Fitting a nanobody to an archaeal RNA-processing protein

Let's begin with a tryptophan. It sits on a helix of our target, an RNA-processing protein from an Altiarchaeales archaeon, with aliphatic and charged side chains for neighbours, and it is part of the surface that our 117-residue nanobody faces. All the structures and binding effects we discuss are predicted by computation, and none is measured.

Here is the target: MQYISIPEERLGVLLKSKREIENKTGTKITVQDTQVSIDGDALNEWIARDIVEAIGSGFEPNIALTLLNENQIFELISIKDFSTSKKDFERRKSRIIGTKGKVIRNLERLTQTKIRVHDKTVGIIGSHEDVHLAKEAILSILSGSKHSTAYRMIEKELKRRELFEF

And here is the starting binder: QVQLQESGGGLVQPGGSLRLSCAASGSLSGIYFRGWYRQAPGKQRELVAAIPIGGNTLYADSVKGRFTISRDNAKNTVYLQMNSLKPEDTAVYYCTASSKFGKYSYWGQGTQVTVSS

Structure prediction before any mutation:
């Protein structure tokens, strides 16, 4: 059995998708206050937990449900782990979002991932290689690197992938 | 195709520790879980621990707090650190690598762990 807490404001979104998640993963999901319990075969519990955690992290159900596909993964990054104060946390969070969300949109476009910032976390959904690349860029920005440095790192890796495909 | 080789099994006294290693050769493309199962005599094979490509590790309730799964991607190796071993932990331990829904799965030959005074 797996246990996870999700934000209260995300419970309604989860409940709309609960039955579909249960049916497709062969699990039973029970919601009590903000506590979500997941019961089933051990690996299926893990897959269902990923979907539930993605919904709690700000992903729309249609995007979170793509985790039912073999090649889709979910990563979650804590912004708080990089922060020394509340002011520092807000600054780092603002750097990831960017003006009107432009940094998020640029990262999504460059890496072909879906990225959501909610409360204290950054969630990433996509293929393994793409999520790994997006995660490295986000960790670089959270650590203080310039956005241009992170974008250049992405572009360099994408070019490297093209060369190995020959 | 993936080939898995376990090592580190053996005989240990109750309360002791062992570290199992699982080296992988071949392509890990499409592998989502790396993990350990065990099978005691007369029992069904059971999951011990799994480490997915992303997210948190998974443990059987019977080993939580005592066992730790980890990986070294540079060596394509997964480890199972087993502390505070009990006679109930006596089993053949198999390492595994599988796709997300088990469409493809690979197994090592197994390594014996015996916990006895």
């Amino acid at each position: 059995m797996q246990y996870i807490s999700i934000p209260e404001e995300r419970l309604g979104v989860l409940l709309k998708s609960k039955r579909e998640i249960e049916n497709k993963t062969g699990t039973k999901i029970t919601v009590q206050d903000t506590q979500v319990s997941i019961d089933g075969d051990a690996l299926n519990e893990w897959i269902a937990r990923d979907i539930v955690e993605a919904i709690g992290s700000g992903f729309e159900p249609n995007i979170a449900l793509t985790l039912l596909n073999e090649n889709q993964i979910f990563e979650l990054i804590s912004i708080k782990d990089f922060s020394t104060s509340k002011k520092d946390f807000e600054r780092r969070k603002s750097r990831i979002i960017g003006t009107k969300g432009k940094v998020i949109r640029n990262l999504e476009r460059l890496t072909q991932t879906k990225i959501r910032v909610h409360d204290k976390t950054v969630g990433i959904i996509g293929s393994h290689e793409d999520v790994h690349l997006a995660k490295e860029a986000i960790l670089s920005i959270l650590s203080g690197s310039k956005h241009s440095t992170a974008y250049r790192m992405i572009e360099k890796e994408l070019k490297r992938r093209e060369l190995f495909e020959f | 195709q993936v080939q898995l080789q376990e090592s580190g099994g053996g005989l240990v006294q109750p309360g002791g520790s062992l570290r199992l290693s699982c080296a992988a050769s071949g392509s890990l493309s499409g592998i989502y879980f790396r993990g350990w199962y065990r099978q005691a005599p007369g029992k069904q094979r059971e999951l011990v621990a799994a480490i997915p490509i992303g997210g948190n590790t998974l443990y059987a309730d019977s080993v939580k707090g005592r066992f730790t799964i980890s990986r070294d991607n540079a060596k394509n190796t997964v480890y199972l650190q087993m502390n505070s071993l009990k006679p109930e932990d006596t089993a053949v331990y198999y390492c595994t690598a599988s796709s997300k829904f088990g469409k493809y799965s690979y197994w090592g030959q197994g390594t014996q762990v015996t916990v006895s005074s």

We number each chain sequentially, without an antibody numbering scheme. Our tryptophan is target Trp46, and at the outset binder Tyr32 and Phe33 in CDR1 and Pro52 and Leu58 in CDR2 gather around it. In CDR3, Lys100 and Phe101 lie against target Ile47 and Glu70. Each mutant is built on the current lead, the best design so far, and compared with it.

We start in CDR3 with K100T. Once this substitution is made, the binder is predicted to hold the target more loosely. The lysine rests against target Ile47 and Glu70 and hydrogen-bonds to the backbone of Leu67 and Gln72. A short, branched threonine probably lacks that reach, although the mutant cannot be placed reliably. We keep the lysine.

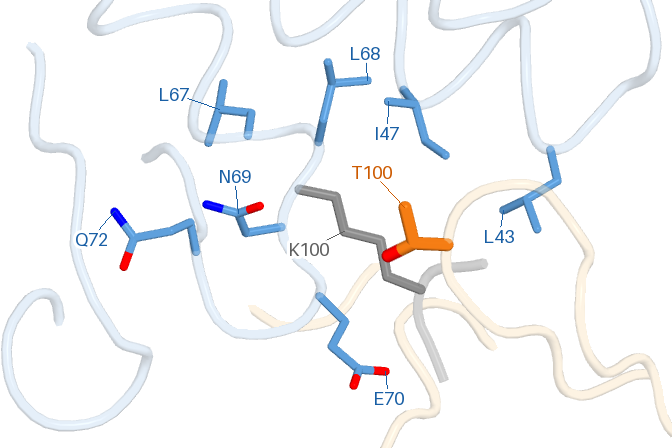
K100T near target Ile47, Leu67, Glu70 and Gln72, with the old side chain in gray, the new one in orange and the target's residues in blue. Only one of the repeated predictions is pictured each time, with dashes for its possible hydrogen bonds; the description keeps to bonds found in a majority of the models.

With Y32S, in CDR1, the binder is expected to bind about as tightly. The tyrosine lies against target Trp46 and Ile73, while the serine mutant's pose is uncertain, so contacts cannot tell us why losing the ring is tolerated. The starting design remains the current lead.

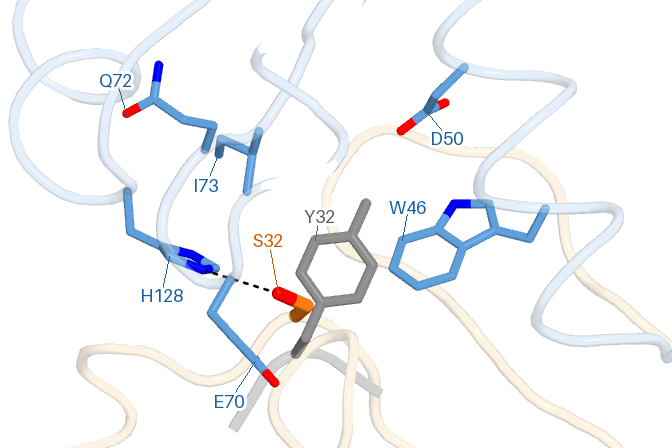
Y32S, with target Trp46, Asp50 and Ile73.

The F101L substitution, in CDR3, enhances predicted affinity for the target. Phenylalanine touches target Ile47, Leu68 and Glu70. Leucine keeps the latter two and adds a hydrogen bond from its backbone to Glu70, while binder Lys100 loses contact with Ile47. Perhaps the smaller hydrophobic side chain lets the backbone settle more comfortably. We carry F101L forward.

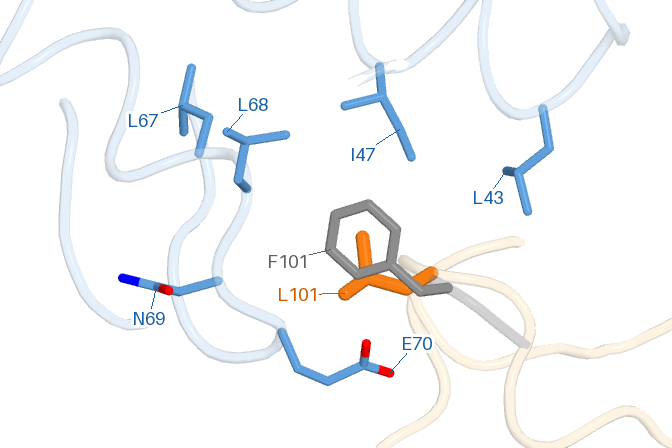
F101L beside target Ile47, Leu68 and Glu70.

In this binder, N56E in CDR2 does not appreciably alter modelled binding. Asparagine hydrogen-bonds to target Glu53, whereas glutamate forms a salt bridge with target Arg49. That looks like an even trade of polar contacts, and the current lead stays.

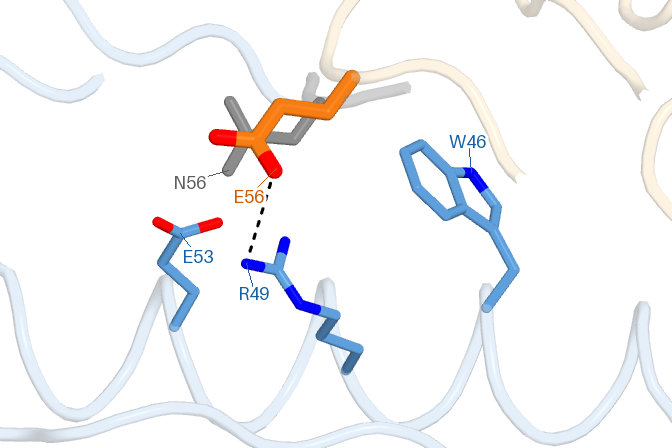
N56E, with target Trp46, Arg49 and Glu53.

At the same position, N56G probably improves binding, and the predicted gain is large. The hydrogen bond to target Glu53 disappears and glycine only grazes Trp46, so contacts don't explain it. Glycine may allow a more favorable loop shape, or spare the cost of stripping water from a polar side chain. N56G joins the current lead.

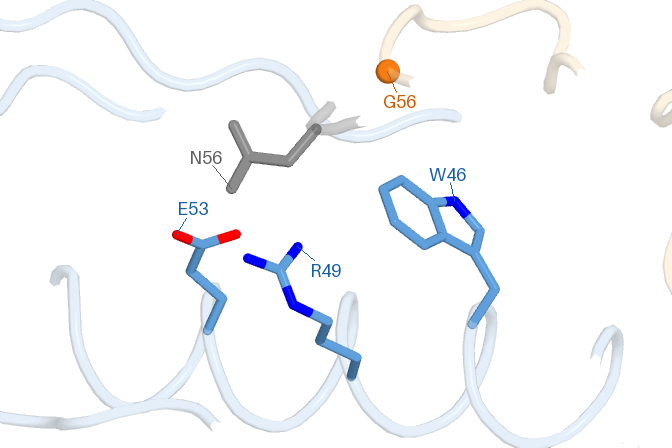
N56G, with target Trp46, Arg49 and Glu53.

Once S99K is introduced in CDR3, the binder is predicted to bind much as before. Serine just brushes target Glu70, and lysine packs against it. Binder Lys100 also gains contact with target Asn69, and Leu101 with Thr25 and Asn44. But binder Tyr32 leaves target Ile73, and Leu101 loses its backbone hydrogen bond to Glu70. Gains and losses may cancel, and we keep the serine.

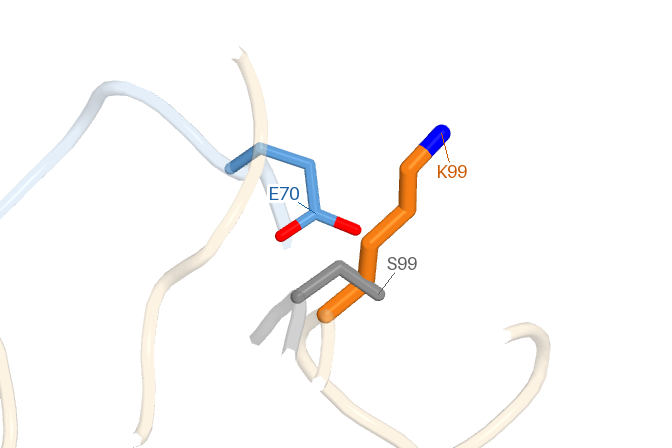
S99K next to target Glu70.

With P52L, in CDR2, the binder is expected to bind far less tightly. Both proline and leucine lie against target Trp46, so the contact alone gives no explanation. One possibility is that the bulkier leucine fits poorly between the loop and the indole ring. We set this mutant aside.

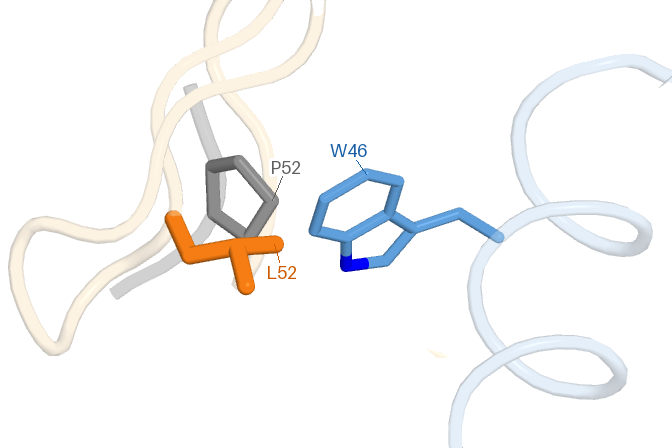
P52L beside target Trp46.

The T57V substitution, also in CDR2, is roughly neutral for predicted affinity. Threonine and valine have similar shapes, and each makes only glancing contact with target Trp46. Exchanging a hydroxyl for a methyl seems to matter little at this fringe, and the current lead is unchanged.

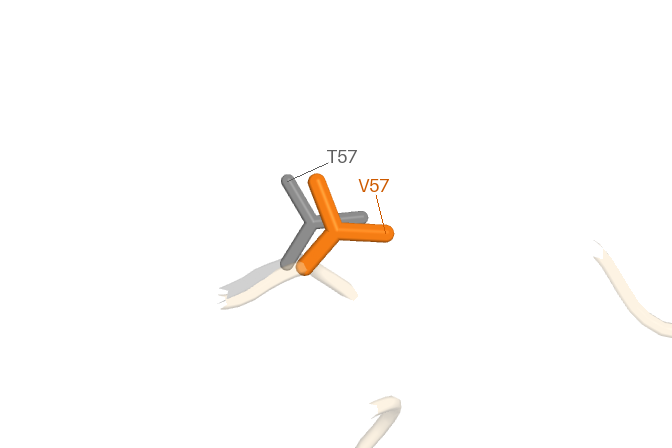
T57V, with no target residue near enough to be drawn.

In this binder, G56R reduces computed binding. Where glycine skims target Trp46, arginine forms salt bridges with Asp50 and Glu53, but also brings its positive charge close to target Arg49. Repulsion, or the loss of glycine's flexibility, may outweigh those bridges. Notice that asparagine, glutamate and arginine all find polar partners here, yet all trail glycine, which we keep.

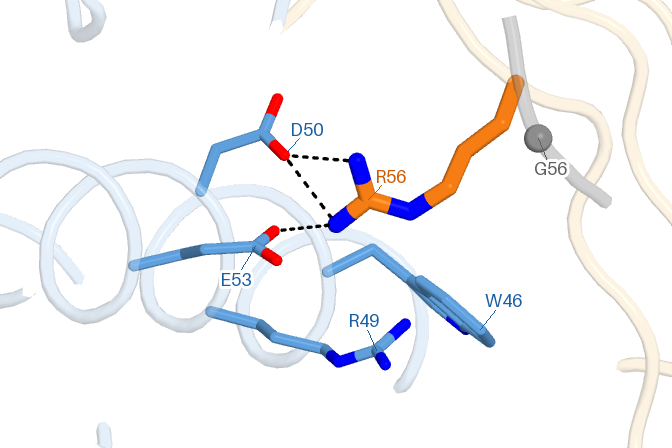
G56R among target Trp46, Arg49, Asp50 and Glu53.

Over in CDR1, F33I probably impairs binding, by a large predicted margin. Phenylalanine sits against target Leu43 and Trp46, and the isoleucine mutant has no dependable pose. We can only infer that a broad, flat ring covers this hydrophobic patch better than a branched chain does. Phe33 stays.

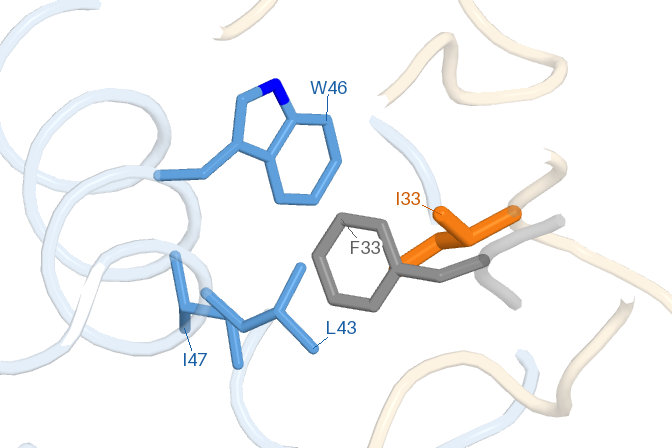
F33I, with target Leu43, Trp46 and Ile47.

Once Y32K is in place, the binder is predicted to bind far more loosely. In the current lead, Tyr32 hydrogen-bonds to target Asp50 and leans on Ile73. You might expect lysine to pair with the aspartate, but no trustworthy pose emerges to support that. A charge may be costly beside the isoleucine, and we retain tyrosine.

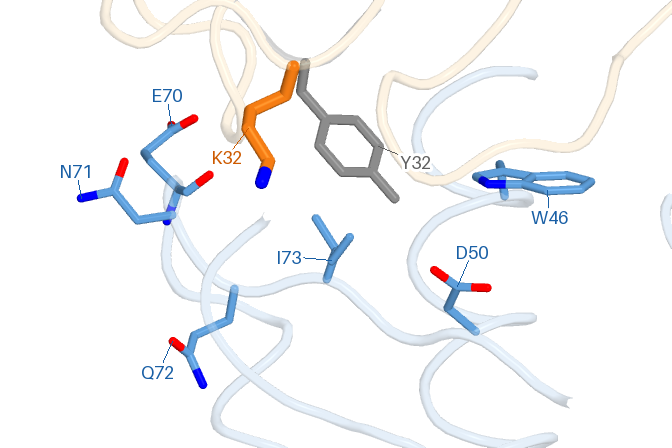
Y32K, with the mutant overlaid on the earlier design's pose, near target Trp46, Asp50 and Ile73.

With Y32Q, the binder is expected to bind much less tightly. Glutamine gives up the tyrosine's hydrogen bond and packing, and scarcely reaches target Trp46, Ile73 and His128. Binder Ile53 also loses its packing against target His128, and Lys100 against Glu70. Since serine is tolerated, the ring cannot be the whole story; long, flexible polar side chains may be the particular problem. Tyr32 stays again.

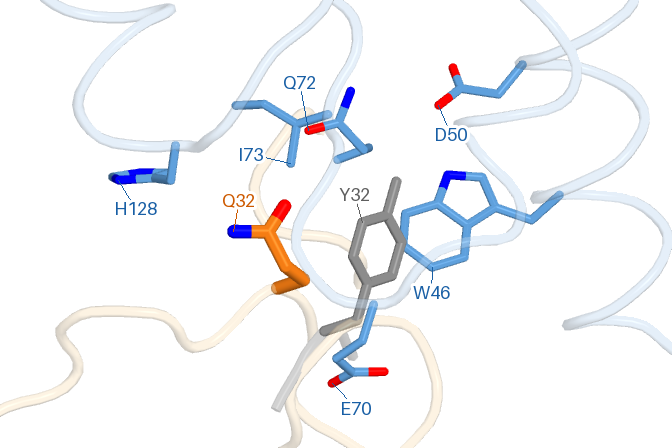
Y32Q, with target Trp46, Asp50, Ile73 and His128.

Back in CDR2, the P52N substitution enhances predicted affinity. Asparagine rests on target Trp46, as proline and leucine do, so the contacts leave the difference unexplained. Its compact, planar amide may suit the indole ring or support the loop in a way that neither of the others can. We take P52N into the current lead.

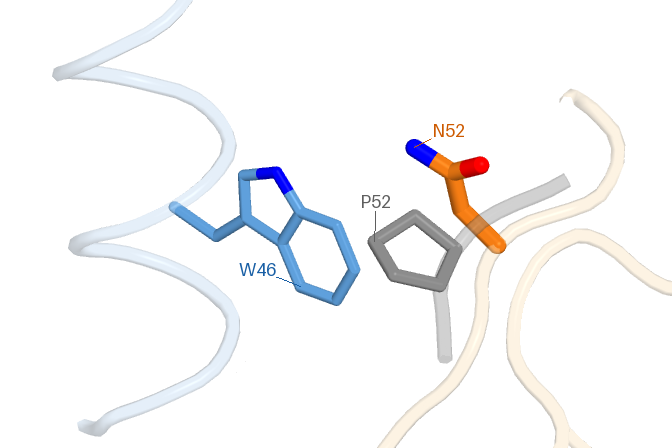
P52N beside target Trp46.

In this binder, K100L in CDR3 boosts modelled binding. The lysine's hydrogen bonds go, and leucine nestles against target Ile47, Leu68, Asn69 and Glu70. Elsewhere, binder Tyr32 trades packing on target Ile73 for a hydrogen bond to the Gln72 backbone. Binder Ile53 reaches target Asn71 and the Gly54 backbone bonds to His132, while binder Leu101 loses its backbone bond to Glu70. Recall threonine at this position, in an earlier background: the two results suggest that nonpolar reach matters more than charge. We carry K100L forward.

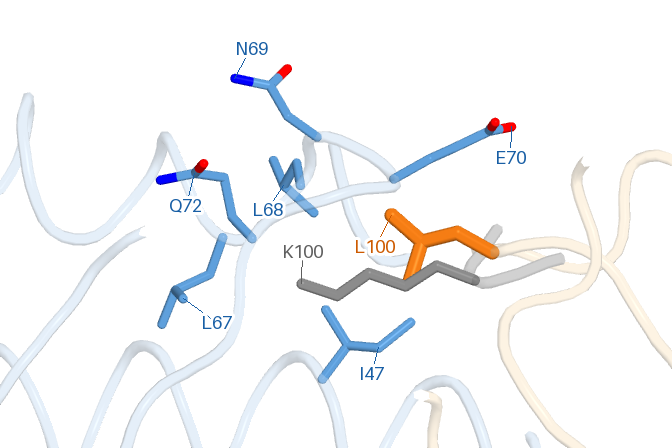
K100L, with target Ile47, Leu68, Asn69 and Glu70.

N52P, which restores the original proline, probably impairs binding, and the predicted loss is large. Either residue touches target Trp46, and binder Tyr32 now does too. But three recent contacts vanish: binder Tyr32 with target Gln72, Ile53 with Asn71, and Gly54 with His132. Proline's constrained backbone may prevent that arrangement, so we keep asparagine.

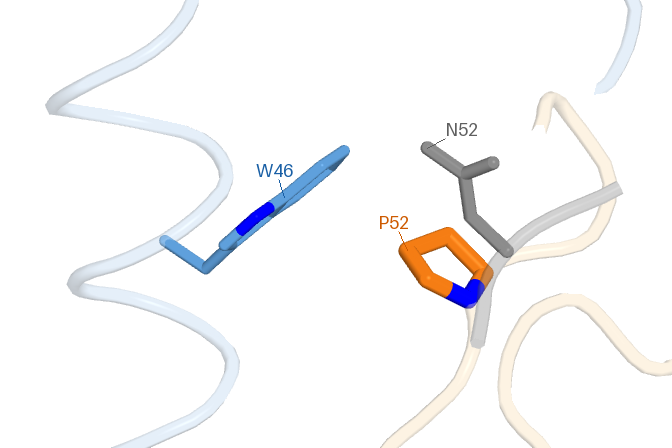
N52P beside target Trp46.

Once G54N is made in CDR2, the binder is predicted to hold the target far more loosely. Glycine's backbone hydrogen bond to target His132 gives way to asparagine packing against Ile73 and His128. Binder Ile53 loses target Asn71 and Ile73, and Tyr32 loses its bond to Gln72. The added side chain seems to displace its neighbour, and glycine stays.

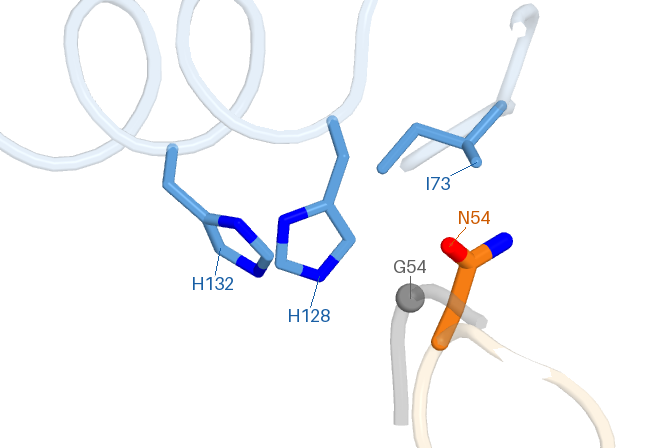
G54N among target Ile73, His128 and His132.

So our best design is P52N/N56G/K100L/F101L. It is predicted to bind far better than the starting nanobody, and its interface is modelled with confidence.

Here is its sequence: QVQLQESGGGLVQPGGSLRLSCAASGSLSGIYFRGWYRQAPGKQRELVAAINIGGGTLYADSVKGRFTISRDNAKNTVYLQMNSLKPEDTAVYYCTASSLLGKYSYWGQGTQVTVSS

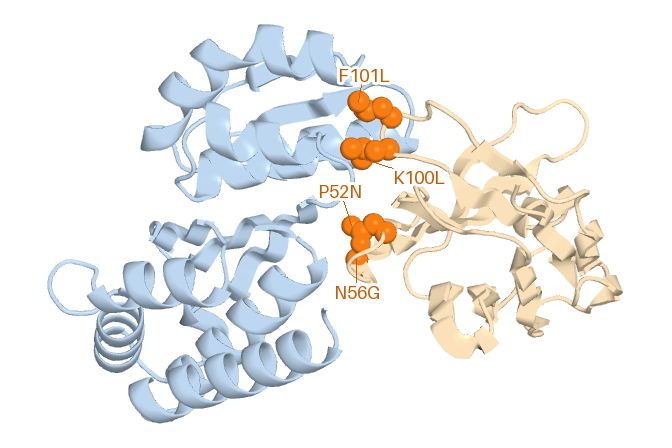
The whole final complex, with the target in pale blue, the binder in pale orange and the side chains that differ from the start as orange spheres.

What, then, does this target want? The predictions favor a binder that surrounds target Trp46 with an aromatic Phe33, a compact Asn52 and a hydrophobic Leu58, while framework Leu47 covers target Ala42 and Leu43. Those two leucines are never varied, so their role rests on contacts alone. In CDR3, the predictions favor leucines at 100 and 101, both against target Ile47, with Leu100 extending along Leu68, Asn69 and Glu70. Binder Tyr32 and the Gly54 backbone supply hydrogen bonds to target Gln72 and His132, and binder Ile53 packs against Asn71 and Ile73. Glycine is the preferred residue among those tried at binder positions 54 and 56.

As for what to avoid in the binder, the predictions argue against lysine or glutamine at 32, isoleucine at 33, leucine or proline at 52, asparagine at 54, arginine at 56 and threonine at 100. On this surface, they favor well-fitted hydrophobic side chains and an uncrowded CDR2 over extra salt bridges.